Side-chain substitutions in a nanobody against bacterial L-rhamnose mutarotase

The target, L-rhamnose mutarotase: MERVASIMYLYPGNKEEYKKRHDELWPEMKEALKAHGAANYSIFLDEKTDTLFAYVEVEDKAIYDKIAETEICQKWWKYMAPIMKSNPNNSPVAVDLKEVFYLA

The starting nanobody, numbered sequentially rather than by an antibody scheme: EVQLVESGGGLVQPGGSLRLSCTTSTSLSSIIYMGWYRQAPGKQRELVASIIDTGITTYADSMKGRFTISRDNARNTVFLEMNNLTTEDTAVYYCNAMRMSASGSVDDYWGQGTQVTVSS

This is the structural model for those sequences.
Amino acid sequence: MERVASIMYLYPGNKEEYKKRHDELWPEMKEALKAHGAANYSIFLDEKTDTLFAYVEVEDKAIYDKIAETEICQKWWKYMAPIMKSNPNNSPVAVDLKEVFYLA
Amino acid sequence: EVQLVESGGGLVQPGGSLRLSCTTSTSLSSIIYMGWYRQAPGKQRELVASIIDTGITTYADSMKGRFTISRDNARNTVFLEMNNLTTEDTAVYYCNAMRMSASGSVDDYWGQGTQVTVSS
Repeated sequence: MERVASIMYLYPGNKEEYKKRHDELWPEMKEALKAHGAANYSIFLDEKTDTLFAYVEVEDKAIYDKIAETEICQKWWKYMAPIMKSNPNNSPVAVDLKEVFYLA
Repeated sequence: EVQLVESGGGLVQPGGSLRLSCTTSTSLSSIIYMGWYRQAPGKQRELVASIIDTGITTYADSMKGRFTISRDNARNTVFLEMNNLTTEDTAVYYCNAMRMSASGSVDDYWGQGTQVTVSS
């Protein structure tokens, strides 16, 4: 399992909507995440800056990254793009974080 | 199996207004996303406006407050009110919808498009 962390950026005023959409995560999107080896997926919000911190454990990062090529992930991105900072292809703008400490 | 029927396109003078309608063959209660897109000759299809099931709307920057998207759940219809039209708004306008099935699959549907022509 690889540990992957990143930050993303929520548009102001959308914290409750962001939580609602994830509480109601599409079953097909959930299955796609599982099929690409994702587990223990948590997203945290810094409410002062509207910064989202994502953490996920993946079996293989290269396989996980292929989720971006699926139709369901692209539909999810299109759905989410209006409330968060997004690239032209609707993917969320994200910054990969480096792991600097781990305690098992 | 969701049918989307656009109407309201046509020829209009610069500065004029049009109201596009998109009627769905199913209740909007299962429609999680509705969008209006447009495509001018030689250009890529681009988002004009979208509205989701919670009522949040989004507009492309170039619409600058000229366009308004809304939905009427009782009539299974989504509208695009277009004001202050210019020749750059000439395009085929497409209705798009995403529907969640009972099994949790999400399907993407497109209408056939309606022509909007802005010309003096």

All structures, and all judgments of whether binding rose, fell or held steady, were computed rather than measured.

1. With serine 50 changed to tyrosine and valine 106 to alanine, predicted binding was greatly diminished relative to the starting design, the first reference. No reliable pose emerged. In CDR3, Val106 had packed against target Trp26, Ile72 and Lys75, whereas Ser50 in CDR2 only grazed target Pro82. Alanine may have left a nonpolar gap, or tyrosine may have crowded the interface.

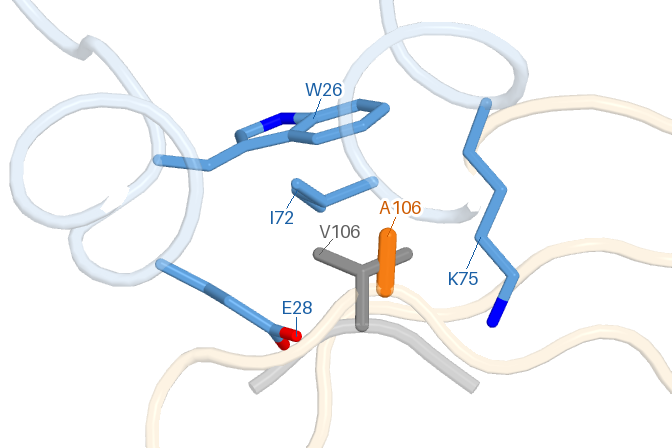
Valine 106 to alanine beside target Trp26, Glu28, Ile72 and Lys75, with the old side chain gray, the new one orange and target residues blue. These views use one predicted model apiece and draw its polar contacts as dashes; only those that persist from model to model count as bonds in the text.

2. The binder bearing threonine 58 to arginine was predicted to engage the target less tightly than the reference. The longer CDR2 side chain kept its contact with target Pro82, added Ala81 and hydrogen-bonded to Asn90. However, binder Thr54 and Gly104 lost their hydrogen bonds to target Glu17 and Glu28, respectively. The local gain apparently came at the expense of the wider fit.

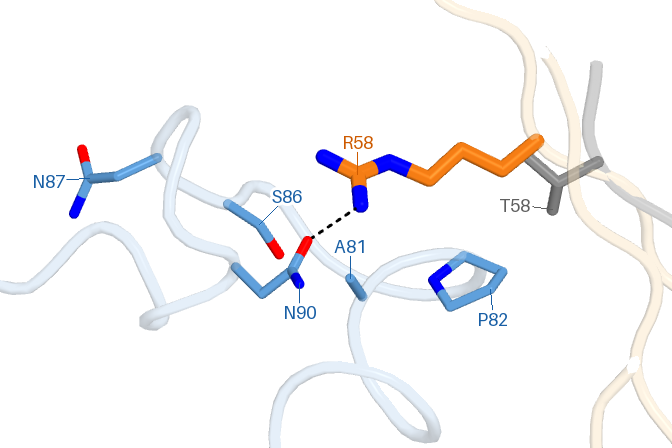
Threonine 58 to arginine near target Ala81, Pro82 and Asn90.

3. The variant combining serine 50 to phenylalanine with serine 105 to aspartate was expected to bind less avidly than the reference. Phe50 packed against target Pro82, but Asp105 in CDR3 brought a negative charge close to target Glu28, and the salt bridge from binder Asp108 to target Lys78 disappeared. Charge repulsion was a plausible cause, although neither substitution was tested alone.

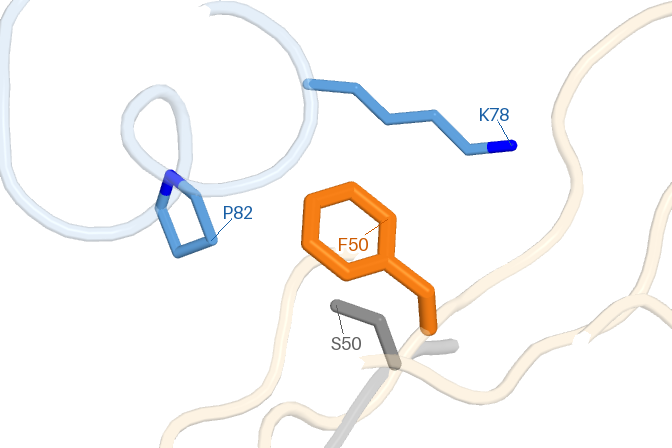
Serine 50 to phenylalanine near target Lys78 and Pro82.

4. Applied to this binder, glycine 104 to leucine was predicted to be severely detrimental, and the complex could not be modelled with confidence. Gly104 in CDR3 had formed a backbone-to-backbone hydrogen bond with target Glu28. Glycine permits close approach and unusual backbone angles, and leucine probably interfered with one or both.

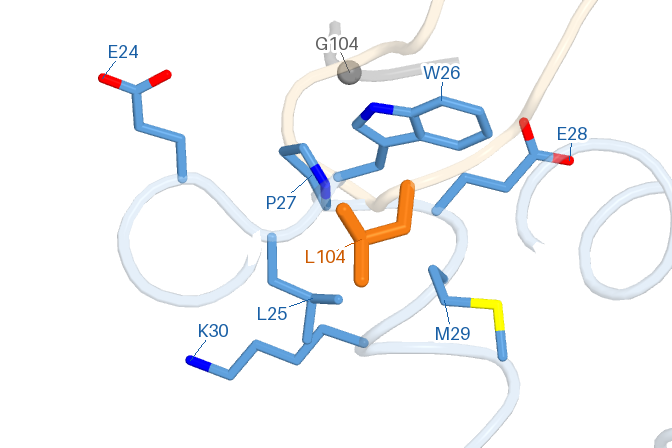
Glycine 104 to leucine, laid onto the reference pose near target Trp26, Pro27 and Glu28.

5. Consider next isoleucine 32 to valine with methionine 100 to leucine. The pair improved predicted binding, and this variant became the reference. Val32 in CDR1 and Leu100 in CDR3 both retained packing against target Trp26, and Val32 also touched target Tyr79. Binder Tyr37 gained a hydrogen bond to target Lys78, while binder Asp108 lost its salt bridge and Thr58 its contact with target Pro82. Compact nonpolar side chains may have fitted the aromatic surface better, but the credit could not be divided.

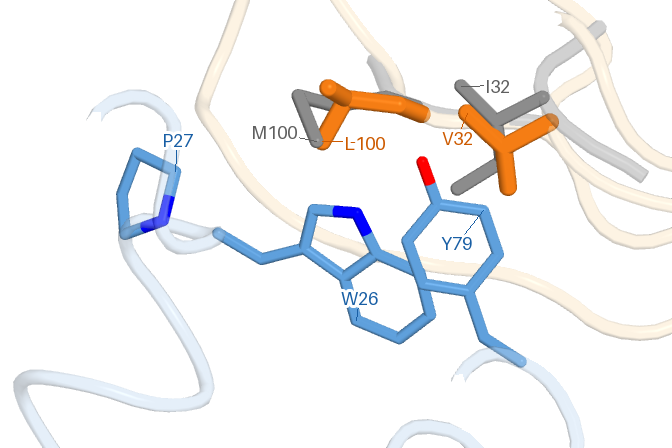
Isoleucine 32 to valine and methionine 100 to leucine beside target Trp26, Pro27 and Tyr79.

6. In the presence of aspartate 108 to tyrosine, modelled binding appeared sharply diminished, with no dependable pose. In the reference, this CDR3 aspartate only brushed target Lys75 and Lys78, so lost contacts explained little. A negative charge may still have been useful near these lysines, or the ring may have lacked room.

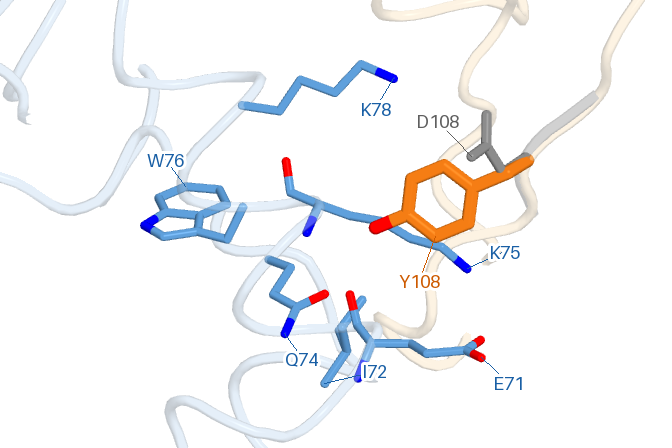
Aspartate 108 to tyrosine, laid onto the reference pose near target Lys75 and Lys78.

7. The binder bearing isoleucine 52 to phenylalanine and asparagine 96 to leucine was predicted to engage the target far less tightly than the reference. Its placement was uncertain. Ile52 in CDR2 had packed against target Tyr79, and Asn96 in CDR3 had hydrogen-bonded to target Lys78. Leucine's side chain could not supply that bond, and phenylalanine may have been too large.

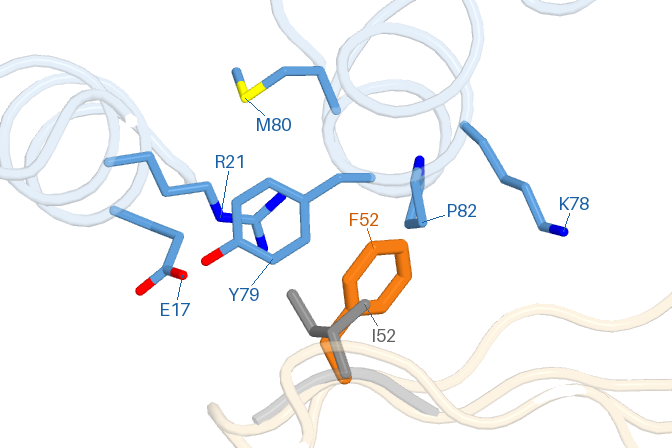
Isoleucine 52 to phenylalanine, laid onto the reference pose near target Arg21, Tyr79 and Pro82.

8. The variant with isoleucine 52 to threonine and methionine 98 to leucine was expected to bind more avidly than the reference, and it replaced it. Thr52 preserved packing against target Tyr79 and added a hydrogen bond to target Arg21. Leu98 in CDR3 still lay against target Lys75 and Lys78 but no longer reached Tyr79. Threonine, branched like isoleucine yet carrying a hydroxyl, seemed suited to this partly polar site, though Leu98 may also have contributed.

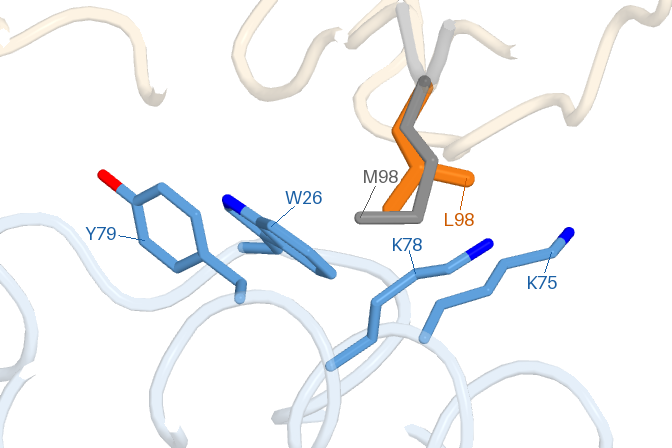
Methionine 98 to leucine among target Trp26, Lys75, Lys78 and Tyr79.

9. Together, aspartate 53 to isoleucine and serine 105 to glycine were predicted to be highly detrimental to binding. In the reference, Asp53 in CDR2 packed against and hydrogen-bonded to target Tyr79. Ile53 made no consistent contact, and binder Thr52 also lost its packing on that ring. Gly105, like serine, merely skimmed target Glu28. The contacts pointed to position 53, although added loop flexibility from glycine could not be excluded.

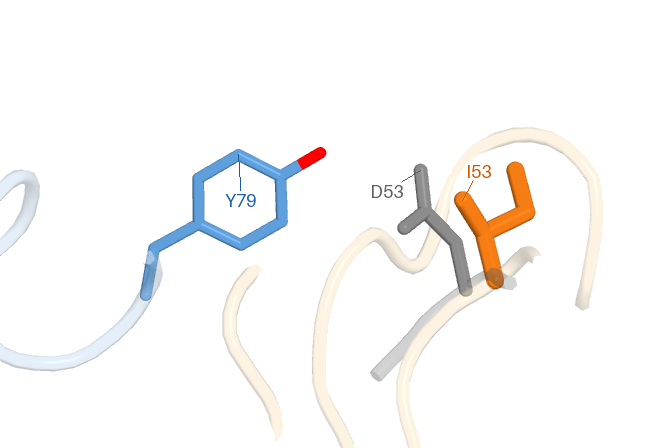
Aspartate 53 to isoleucine near target Tyr79.

10. Take next threonine 52 to tyrosine with asparagine 96 to tryptophan. These substitutions greatly reduced predicted binding and left no credible pose. Thr52 had engaged target Arg21 and Tyr79, and Asn96 had bonded to target Lys78. As in variant 7, larger side chains at both positions suggested crowding or lost hydrogen bonding, without showing which position mattered more.

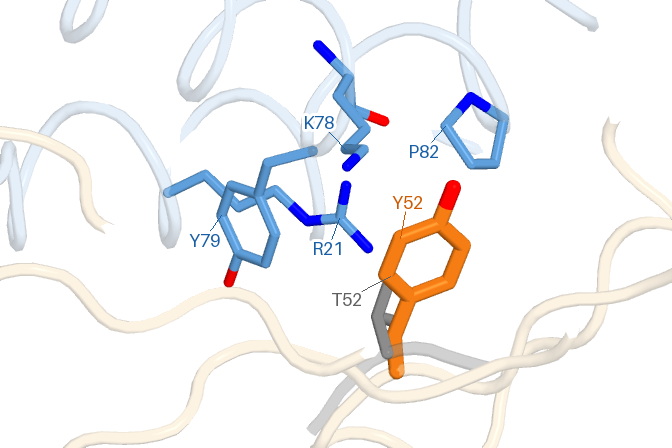
Threonine 52 to tyrosine, laid onto the reference pose near target Arg21, Tyr79 and Pro82.

11. With tyrosine 33 changed to aspartate, computed binding appeared much weaker than that of the reference. The CDR1 tyrosine had packed against target Lys78. Aspartate formed a salt bridge with that lysine instead, while binder Asp53 lost its packing on target Tyr79. A lysine offers a long hydrocarbon stem as well as a charge, and covering the stem with a ring was apparently worth more than pairing the charge.

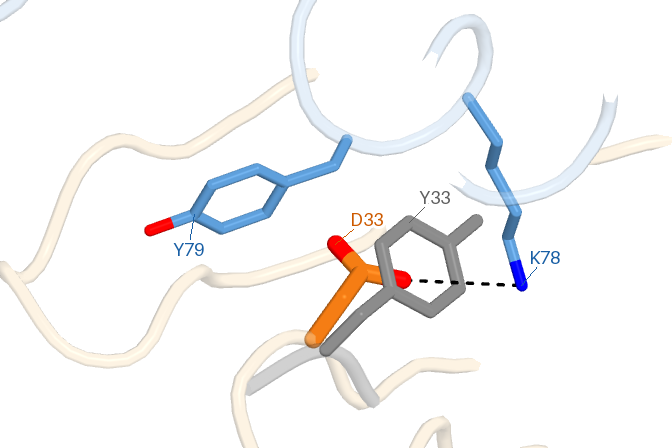
Tyrosine 33 to aspartate beside target Lys78 and Tyr79.

12. The binder bearing valine 32 to phenylalanine and serine 105 to tyrosine was predicted to engage the target much less tightly than the reference. No convincing complex was obtained. Val32 had rested against target Trp26 and Tyr79, where a further ring may not have fitted. Tyr105 also added bulk where serine had scarcely met target Glu28, so either substitution could have been responsible.

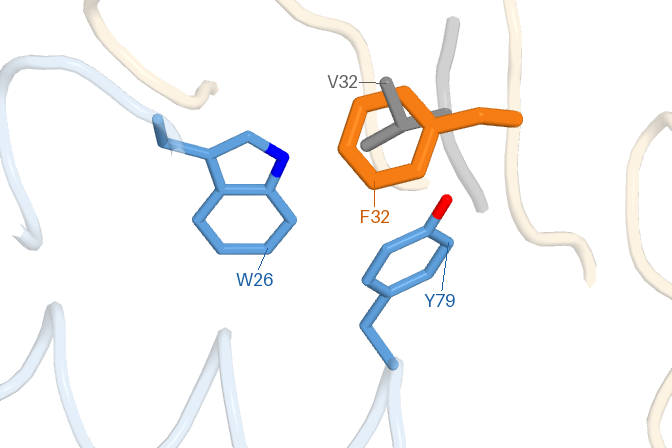
Valine 32 to phenylalanine near target Trp26 and Tyr79.

13. The variant with isoleucine 56 to leucine and valine 106 to serine was expected to bind far less avidly than the reference, and its pose was unresolved. Ile56 in CDR2 had packed against target Ile83. Val106 had combined packing on target Trp26, Ile72 and Lys75 with backbone hydrogen bonds to Glu28 and Lys75. Together with variant 1, this suggested a need for valine's nonpolar bulk, though each variant carried a second substitution.

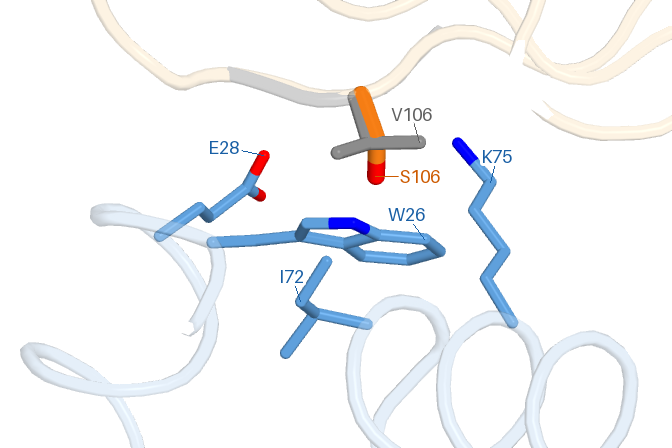
Valine 106 to serine beside target Trp26, Glu28, Ile72 and Lys75.

14. Applied together, leucine 100 to lysine and serine 105 to glycine were predicted to be strongly detrimental. Lys100 hardly touched target Trp26, and Gly105 remained marginal beside target Glu28. Binder Val32 lost its packing on Trp26, Asp53 its packing on target Tyr79, and Val106 its backbone bond to Glu28. Binder Asp108 regained its salt bridge to target Lys78, evidently without compensating. A charged side chain probably disturbed the nonpolar cluster around the tryptophan, although glycine may have shared the blame.

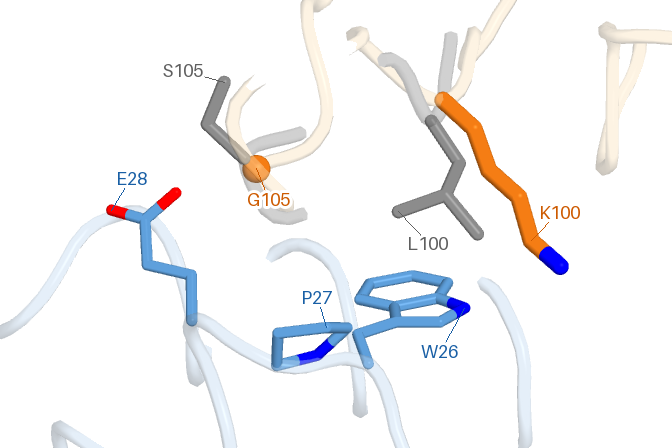
Leucine 100 to lysine and serine 105 to glycine near target Trp26, Pro27 and Glu28.

15. Consider now threonine 54 to serine. This substitution improved predicted binding, and the variant became the reference. The CDR2 serine kept threonine's hydrogen bonds to target Glu17 and Arg21 but gave up its packing on Glu17. The contacts did not explain the gain; losing the methyl group may have let the hydroxyl sit more comfortably between the charged residues.

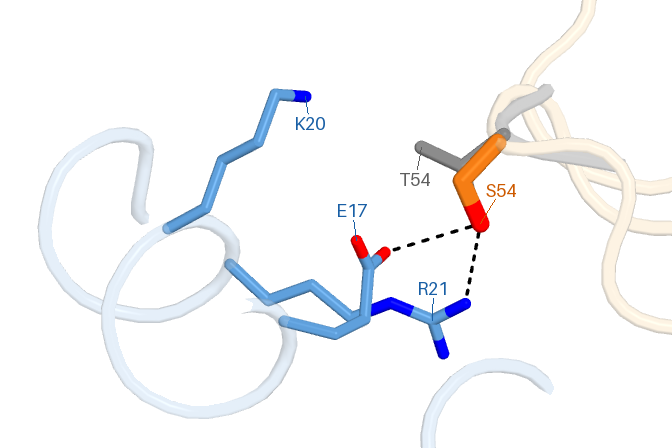
Threonine 54 to serine near target Glu17, Lys20 and Arg21.

16. In the presence of isoleucine 56 to threonine and serine 105 to valine, predicted binding appeared diminished. Ile56 packed against target Glu17 and Ile83 in the reference, whereas the shorter, more polar Thr56 retained only Ile83. Val105, like serine, made little contact with target Glu28. Reduced packing at position 56 was the likelier cause, but it was not isolated.

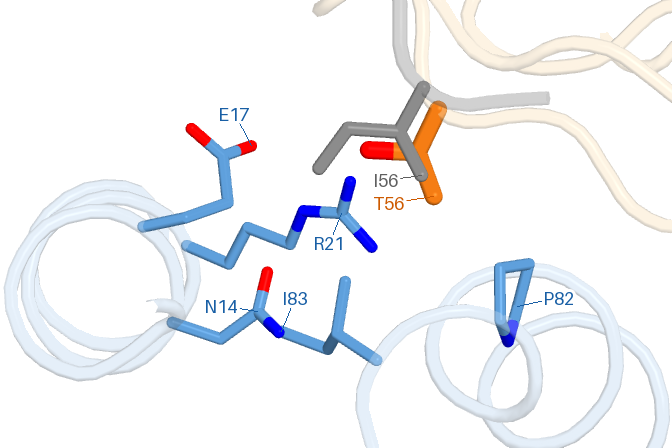
Isoleucine 56 to threonine near target Glu17, Arg21 and Ile83.

The best design was variant 15, which carried forward Val32, Thr52, Ser54, Leu98 and Leu100. Its interface was modelled with confidence, and it was predicted to bind far better than the starting nanobody.

Its sequence: EVQLVESGGGLVQPGGSLRLSCTTSTSLSSIVYMGWYRQAPGKQRELVASITDSGITTYADSMKGRFTISRDNARNTVFLEMNNLTTEDTAVYYCNALRLSASGSVDDYWGQGTQVTVSS

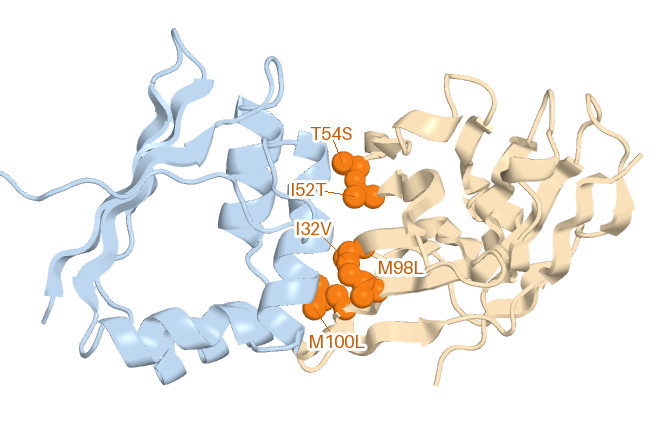
The whole final complex, with the target pale blue, the binder pale orange and side chains that differ from the start shown as orange spheres.

The predictions favored compact nonpolar side chains around target Trp26, supplied by binder Val32, Leu100 and Val106, with glycine at binder position 104 bringing the backbone up to target Glu28. At target Lys78, they favored packing from binder Tyr33 and Leu98 and a hydrogen bond from Asn96. Along target Glu17, Arg21 and Tyr79, they favored small polar side chains at binder positions 52 to 54 (threonine, aspartate and serine), with binder Ile56 covering target Ile83.

The predictions disfavored leucine at binder position 104, tyrosine at 108, arginine at 58, and trading the ring at 33 for a salt bridge. On the less certain evidence of paired substitutions, they also argued against aromatic rings at 32, 52 or 96, shrinking Val106 or Ile56, a nonpolar residue at 53, and placing positive charge against target Trp26 or negative charge beside target Glu28. Overall, close packing and well-placed hydrogen bonds were favored over added bulk or additional charge pairs.